# Side-chain swaps in a minibinder for a winged helix protein

The target is a winged helix DNA-binding domain-containing protein from Actinomycetes, and the sequence used here may be just one domain of it.

Target sequence: MEIDPLLADATRLKILALLASSDWADFSFVREGAGLSKSALSKQIGKLETHEYVEVHKGYVGKYPRTSLRLTDTGRAAIENHLAALRRIVDQSRDRPSR

The starting minibinder, 87 residues long: SDELDALIVAGGMIASKKRKNEELRELMKAAVKELKKTKEGRKEAKKAVKDQLKFLKRQYKKSSGDQKKGIKAIIKAHKEIQKELNQ

Predicted structure:
């Protein structure tokens, strides 16, 4: 089972975990939760959208732009596969004493 | 660390009402067990969860509708992690 290089990044994992808790979330919520600047989060979201892991919905609240983010079915499957890899790593720590 | 990464992912995803919540709780418990093996690991995990709860509680007060419900579920998951770290 291969590690998805897109998910081998702790920052992208945190973004995806925040999205997995709801159907969609505000860009600002994800930015603050991940501790990123607007430009840094935009770059990460662009990568995730290109791989079809995240959907981006652009709209307005009144005259103000509002961006919402949603985890796709493909993205959810990718996270679930990565969780299996994380479980193996944590289980192997149990089998090998701390170094 | 991989253990802290596992804790963060499990904590965020436990709020999901999918069949895999039991598996996520088992991952969370395993990661907590590994982090508690050292004073440094336990201290770092406690700080990370405490800081995240501060952020989430502030966002909860500012939010409404479905966003508020989602944040509440994430808070509950992080309180579970905090409880495990204190045992």
């Amino acid at each position: 089972m291969e590690i998805d290089p897109l998910l081998a990044d702790a920052t992208r994992l945190k973004i995806l975990a925040l999205l997995a808790s709801s159907d969609w979330a505000d860009f600002s919520f994800v930015r603050e939760g991940a501790g990123l600047s607007k430009s840094a989060l935009s770059k990460q979201i662009g990568k995730l959208e290109t791989h079809e892991y995240v959907e981006v919905h652009k709209g307005y609240v009144g005259k103000y732009p509002r961006t919402s983010l949603r985890l796709t079915d493909t993205g959810r499957a990718a996270i679930e596969n990565h969780l299996a890899a994380l479980r193996r790593i944590v289980d192997q720590s149990r089998d090998r004493p701390s170094r | 660390s991989d253990e802290l990464d596992a804790l963060i992912v499990a904590g965020g995803m436990i709020a999901s009402k999918k069949r895999k919540n039991e598996e996520l709780r088992e991952l969370m418990k395993a990661a907590v067990k590994e982090l508690k093996k050292t004073k440094e690991g336990r201290k770092e995990a406690k700080k990370a969860v405490k800081d995240q709860l501060k952020f989430l509680k502030r966002q909860y007060k500012k939010s409404s509708g479905d966003q508020k419900k989602g944040i509440k579920a994430i808070i509950k998951a992080h309180k579970e992690i905090q409880k495990e770290l204190n045992q």

The site spans the target's helix from Ala10 to Ala20, the loop from Ser21 to Asp26, the helix around Phe29 and a long helix from Arg76 to Arg94. All structures and binding effects described here are predicted by computer, with none measured in a laboratory. Each design is made from and compared with the template, meaning the best design so far.

## M13F

Swapping Met13 in the binder's first helix for phenylalanine is predicted to be neutral. Methionine lies against the target's Ala17, Ala20, Ile79 and Leu83, while the ring keeps only Ala20 and Ile79. The extra bulk apparently adds nothing, and methionine stays.

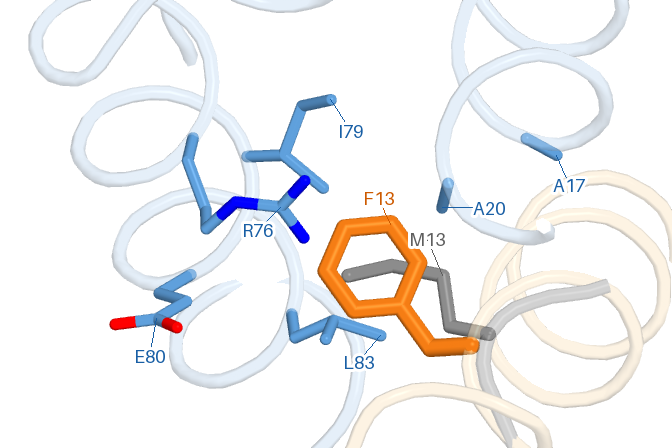
M13F with the old side chain in gray, the new one in orange and target residues, including Ala20, Ile79 and Leu83, in blue. Throughout, dashed lines are the polar contacts of just the one model drawn; only those that persist from model to model count as bonds in the text.

## I8Y

I8Y, also in the first helix, comes out level with the template in the prediction. Isoleucine only grazes the target's Lys14 and Ala17, whereas tyrosine rests on Lys14. The binder's Met13 loses target Ala20 and Leu83, however, which may cancel the gain. The swap is dropped.

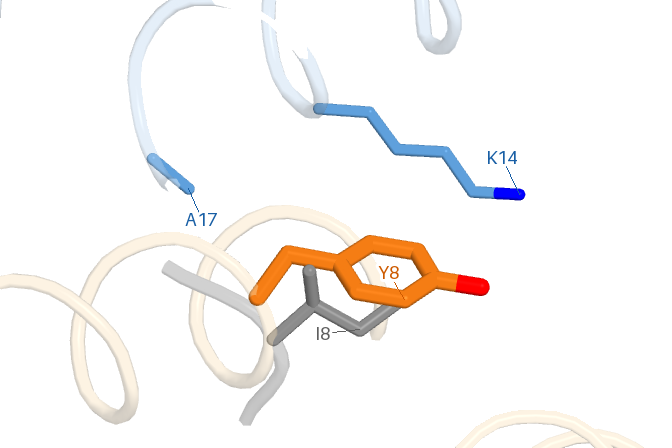
I8Y beside target Lys14 and Ala17.

## F55K

F55K is expected to reduce affinity. From the binder's third helix, Phe55 covers the target's Phe29, Glu32 and Gly33. The lysine cannot be placed reliably, so its contacts are unknown, but a flexible, charged chain is probably a poor substitute for a ring here. Phenylalanine remains.

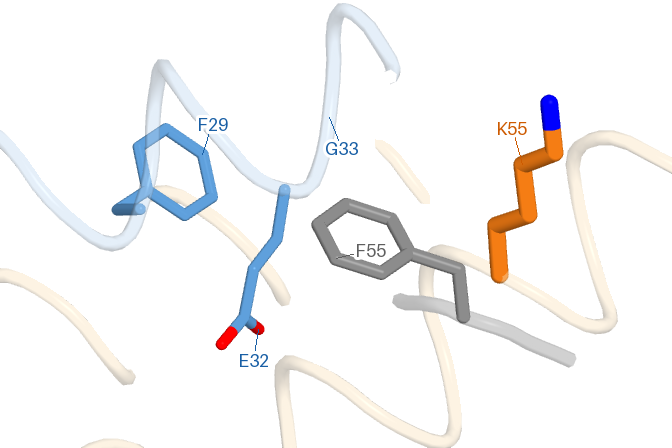
F55K with target Phe29, Glu32 and Gly33.

## A30L

In the second helix, A30L leaves predicted affinity about the same. Alanine scarcely reaches the target's Val90, while leucine contacts both Val90 and Arg94. Elsewhere, binder Ser16 gains a hydrogen bond to target Arg76 and binder Leu24 leaves target Leu83. The template is unchanged.

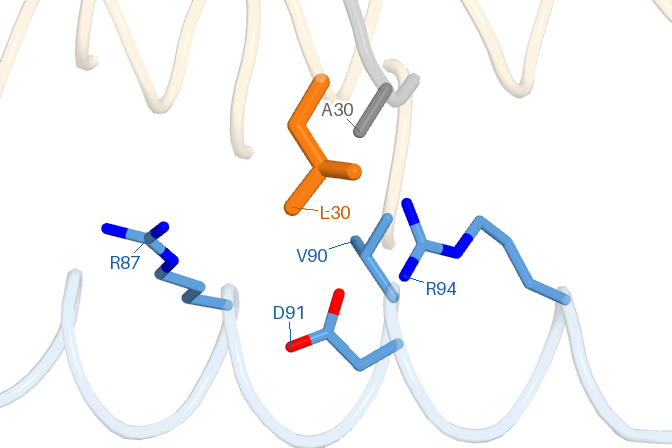
A30L facing target Arg87, Val90, Asp91 and Arg94.

## N21G

The loop swap N21G is predicted to be neutral. Neither asparagine nor glycine holds a lasting contact with the target, which may be why the choice matters little. It is not carried forward.

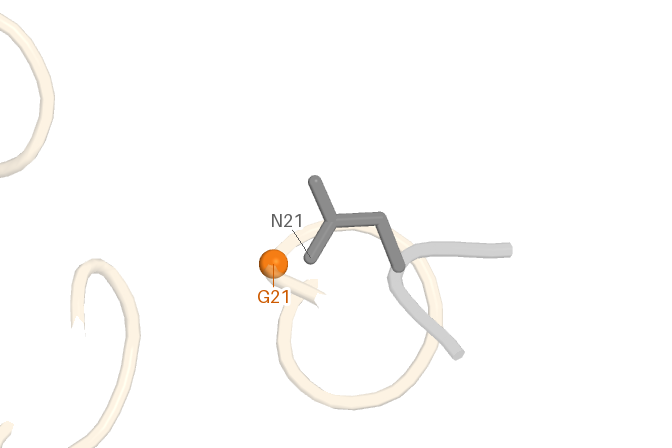
N21G with the old binder laid onto the new pose and no target residue near enough to draw.

## Q59H and I74Q

Together, Q59H and I74Q come out far ahead in the prediction. In the third helix, histidine does what glutamine did, touching the target's Phe29 and hydrogen bonding to its Glu32. In the fourth, isoleucine simply leans on target Ser21, whereas glutamine adds hydrogen bonds to that serine and to the backbone of target Leu18.

Nearby, binder Asp66 now meets target Ser22 and bonds to the backbone of target Asp23, and the backbone of binder Gly70 bonds to target Ser21. A better polar match to this loop is a plausible explanation, though neither swap is tested alone. Both enter the template.

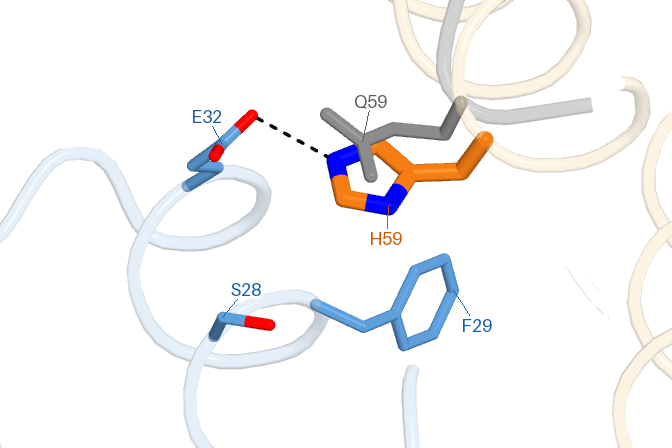
Q59H beside target Ser28, Phe29 and Glu32.

## D66S

D66S makes no real difference to the prediction. The aspartate, in the fourth helix, touches the target's Ser22 and Asp23, bringing like charges close together. Serine removes that repulsion and gives up the packing, but retains the hydrogen bond to the Asp23 backbone. These effects may balance, and aspartate stays.

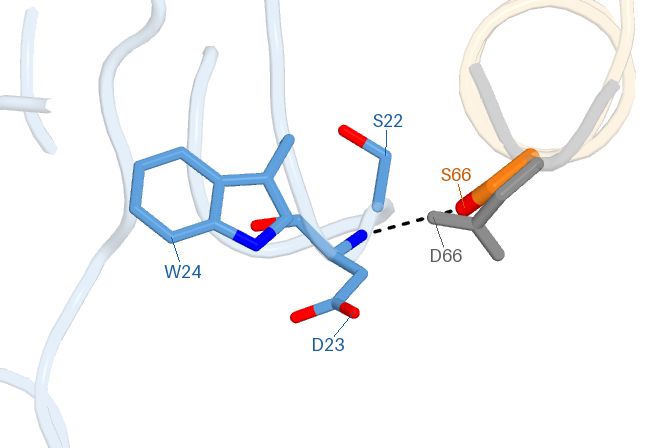
D66S next to target Ser22, Asp23 and Trp24.

## Q67H

One position along, Q67H is predicted to be deleterious. Glutamine sits against the target's Ala25 and hydrogen bonds to the backbone of its Asp26. Histidine keeps Ala25 and reaches target Phe29, but lacks the bond. The added contact seems a poor trade, and the swap is set aside.

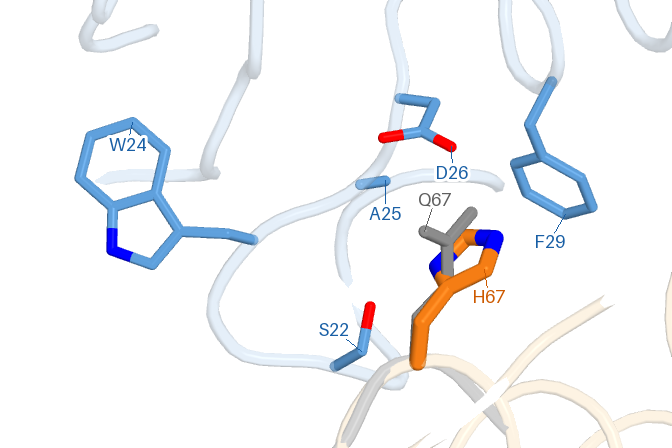
Q67H near target Ala25, Asp26 and Phe29.

## L24I

L24I is expected to enhance affinity. Both side chains contact the target's Leu83 from the second helix, and binder Ala30 gains a contact with target Arg87. Isoleucine's different shape may let the helix settle more comfortably, although the contacts at the swapped position do not explain the gain. This design becomes the template.

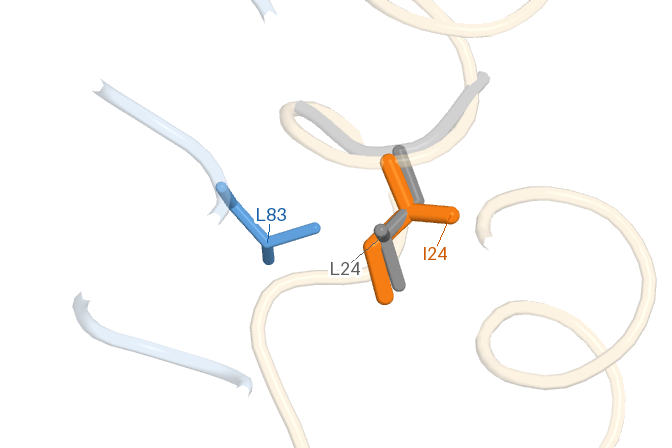
L24I beside target Leu83.

## Q67V

With Q67V, the design falls far behind in the prediction. Valine is short and has no side-chain hydrogen-bonding group, and it loses glutamine's hold on the target's Ala25 and Asp26. The bonds from binder Gly70 to target Ser21 and from binder Glu3 to target Ser93 also disappear, despite new packing along the first helix. As with histidine, losing the Asp26 backbone bond appears costly, so glutamine is retained.

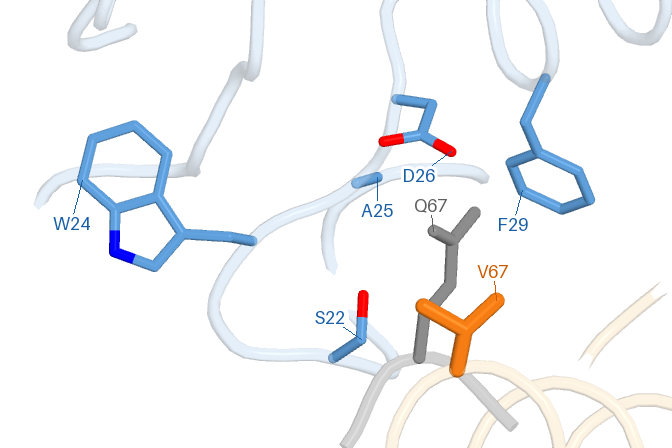
Q67V with target Ala25, Asp26 and Phe29.

## E26Q and E34Q

The paired swaps E26Q and E34Q are predicted to be neutral. Binder position 26 only brushes the target's Arg87 either way. Position 34 goes from resting on target Arg94 to skimming it, along with Val90 and Ser93. These second-helix charges seem dispensable, but the template stays as it is.

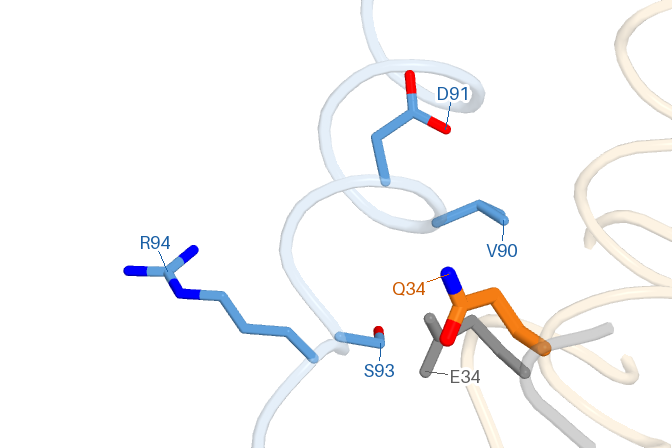
E34Q near target Val90, Ser93 and Arg94.

## A30E and I71L

Combining A30E with I71L is expected to reduce affinity sharply. Binder position 30 trades a contact with target Arg87 for a salt bridge to target Arg94, while position 71 stays against target Phe29. At the binder's tip, Asp2 and Glu3 lose the target's Ile89 and Ser93, respectively, which suggests a shifted fit. Neither swap can be blamed separately, and both are dropped. A new salt bridge does not guarantee a better design.

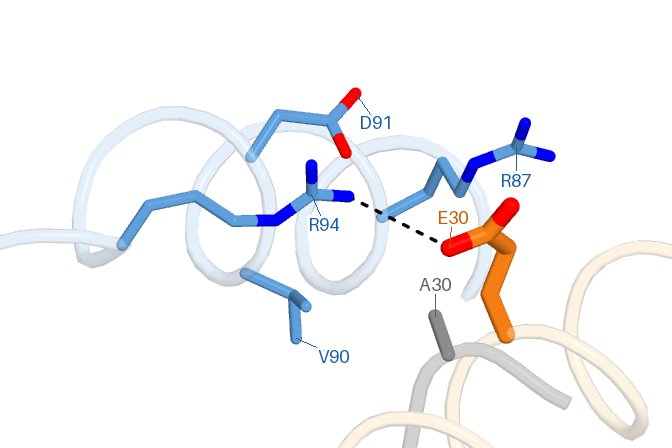
A30E facing target Arg87, Val90, Asp91 and Arg94.

## I24A

I24A comes out ahead in the prediction. Alanine hardly reaches the target's Leu83, which isoleucine contacts directly, and binder Ala30 lets go of target Arg87. The first helix gains, though: its Asp5, Val9 and Met13 pick up the target's Ala10, Lys14 and Leu83, respectively.

With alanine ahead of isoleucine, and isoleucine ahead of leucine, a shorter reach at position 24 may leave room for the rest of the binder to seat itself. Alanine joins the template.

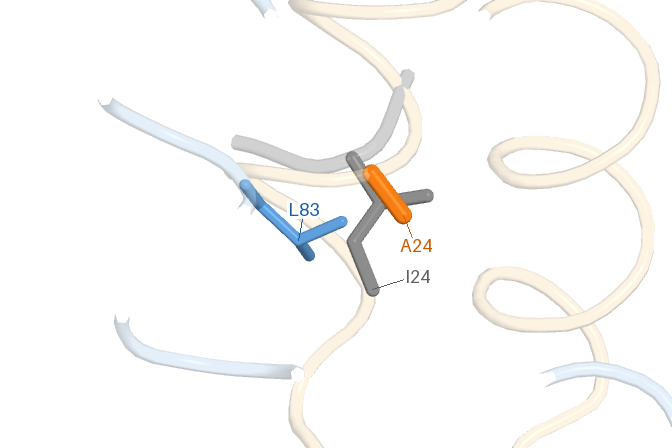
I24A beside target Leu83.

## D5N

Predicted affinity holds steady with D5N. The aspartate touches the target's Ala10 and forms a salt bridge with its Lys14, whereas asparagine keeps only Ala10. That bridge may be worth little, as is common when water competes for the charges. The swap is not kept.

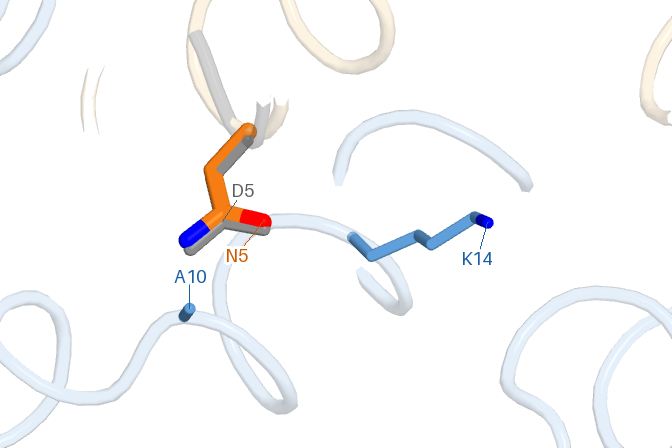
D5N with target Ala10 and Lys14.

## R58E

Reversing a third-helix charge with R58E is predicted to be neutral. Arginine pairs with the target's Glu32, while glutamate finds no stable partner. Binder Lys17 gains a contact with target Asp23, which might compensate, or the salt bridge may simply contribute little. Arginine remains.

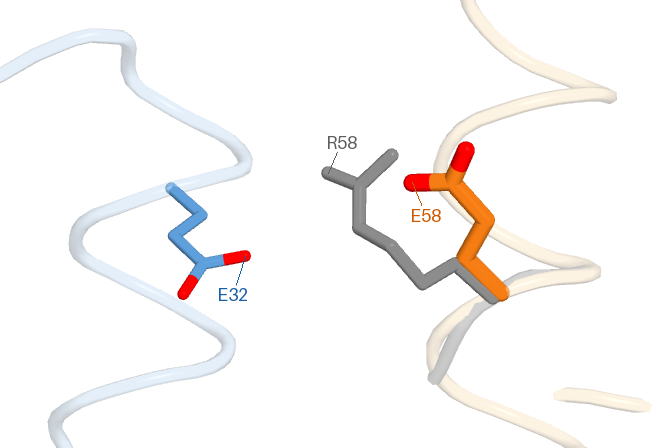
R58E near target Glu32.

## E26K

E26K comes out about even in the prediction and is not adopted. Glutamate lies against the target's Arg87, which lysine only grazes. Since glutamine is also tolerated here, in the earlier pair, this position seems largely indifferent to charge.

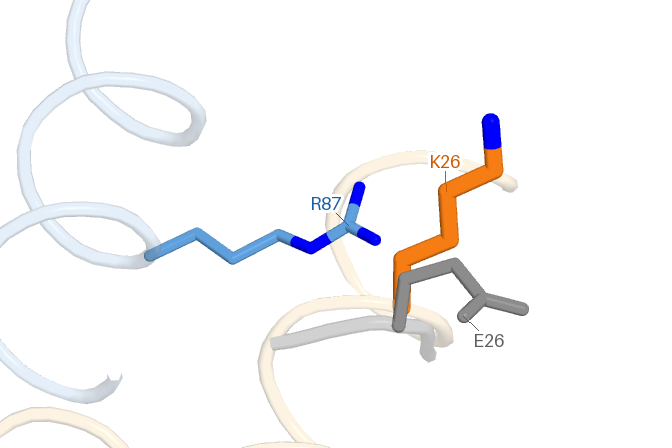
E26K beside target Arg87.

## What this target wants from a binder

The best design overall carries Q59H, I74Q and alanine in place of the starting Leu24, and it comes out far ahead of the start in the prediction.

Its sequence: SDELDALIVAGGMIASKKRKNEEARELMKAAVKELKKTKEGRKEAKKAVKDQLKFLKRHYKKSSGDQKKGIKAQIKAHKEIQKELNQ

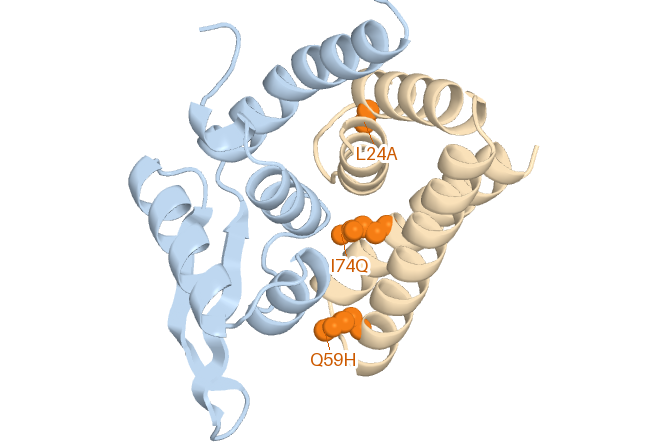
The whole final complex, with the target in pale blue, the binder in pale orange and side chains that differ from the start as orange spheres.

The predictions favor polar side chains that hydrogen bond in and around the target's Ser21 to Asp26 loop. Binder Gln67 is the clearest case, since histidine and valine both lose its backbone bond and fall behind. Binder Gln74, which bonds to target Leu18 and Ser21, is favored in combination with binder His59.

On the target's helices, the modelled interface relies on nonpolar contact: binder Phe55 and Ile71 meet target Phe29, and binder Met13 spans target Ala17, Ala20, Ile79 and Leu83. Binder position 24 does best when small. Charge changes at binder positions 5, 26, 34, 58 and 66 make little predicted difference.

The changes to avoid, according to the predictions, are lysine in place of the binder's Phe55, giving up the hydrogen bond of its Gln67, and combining A30E with I71L.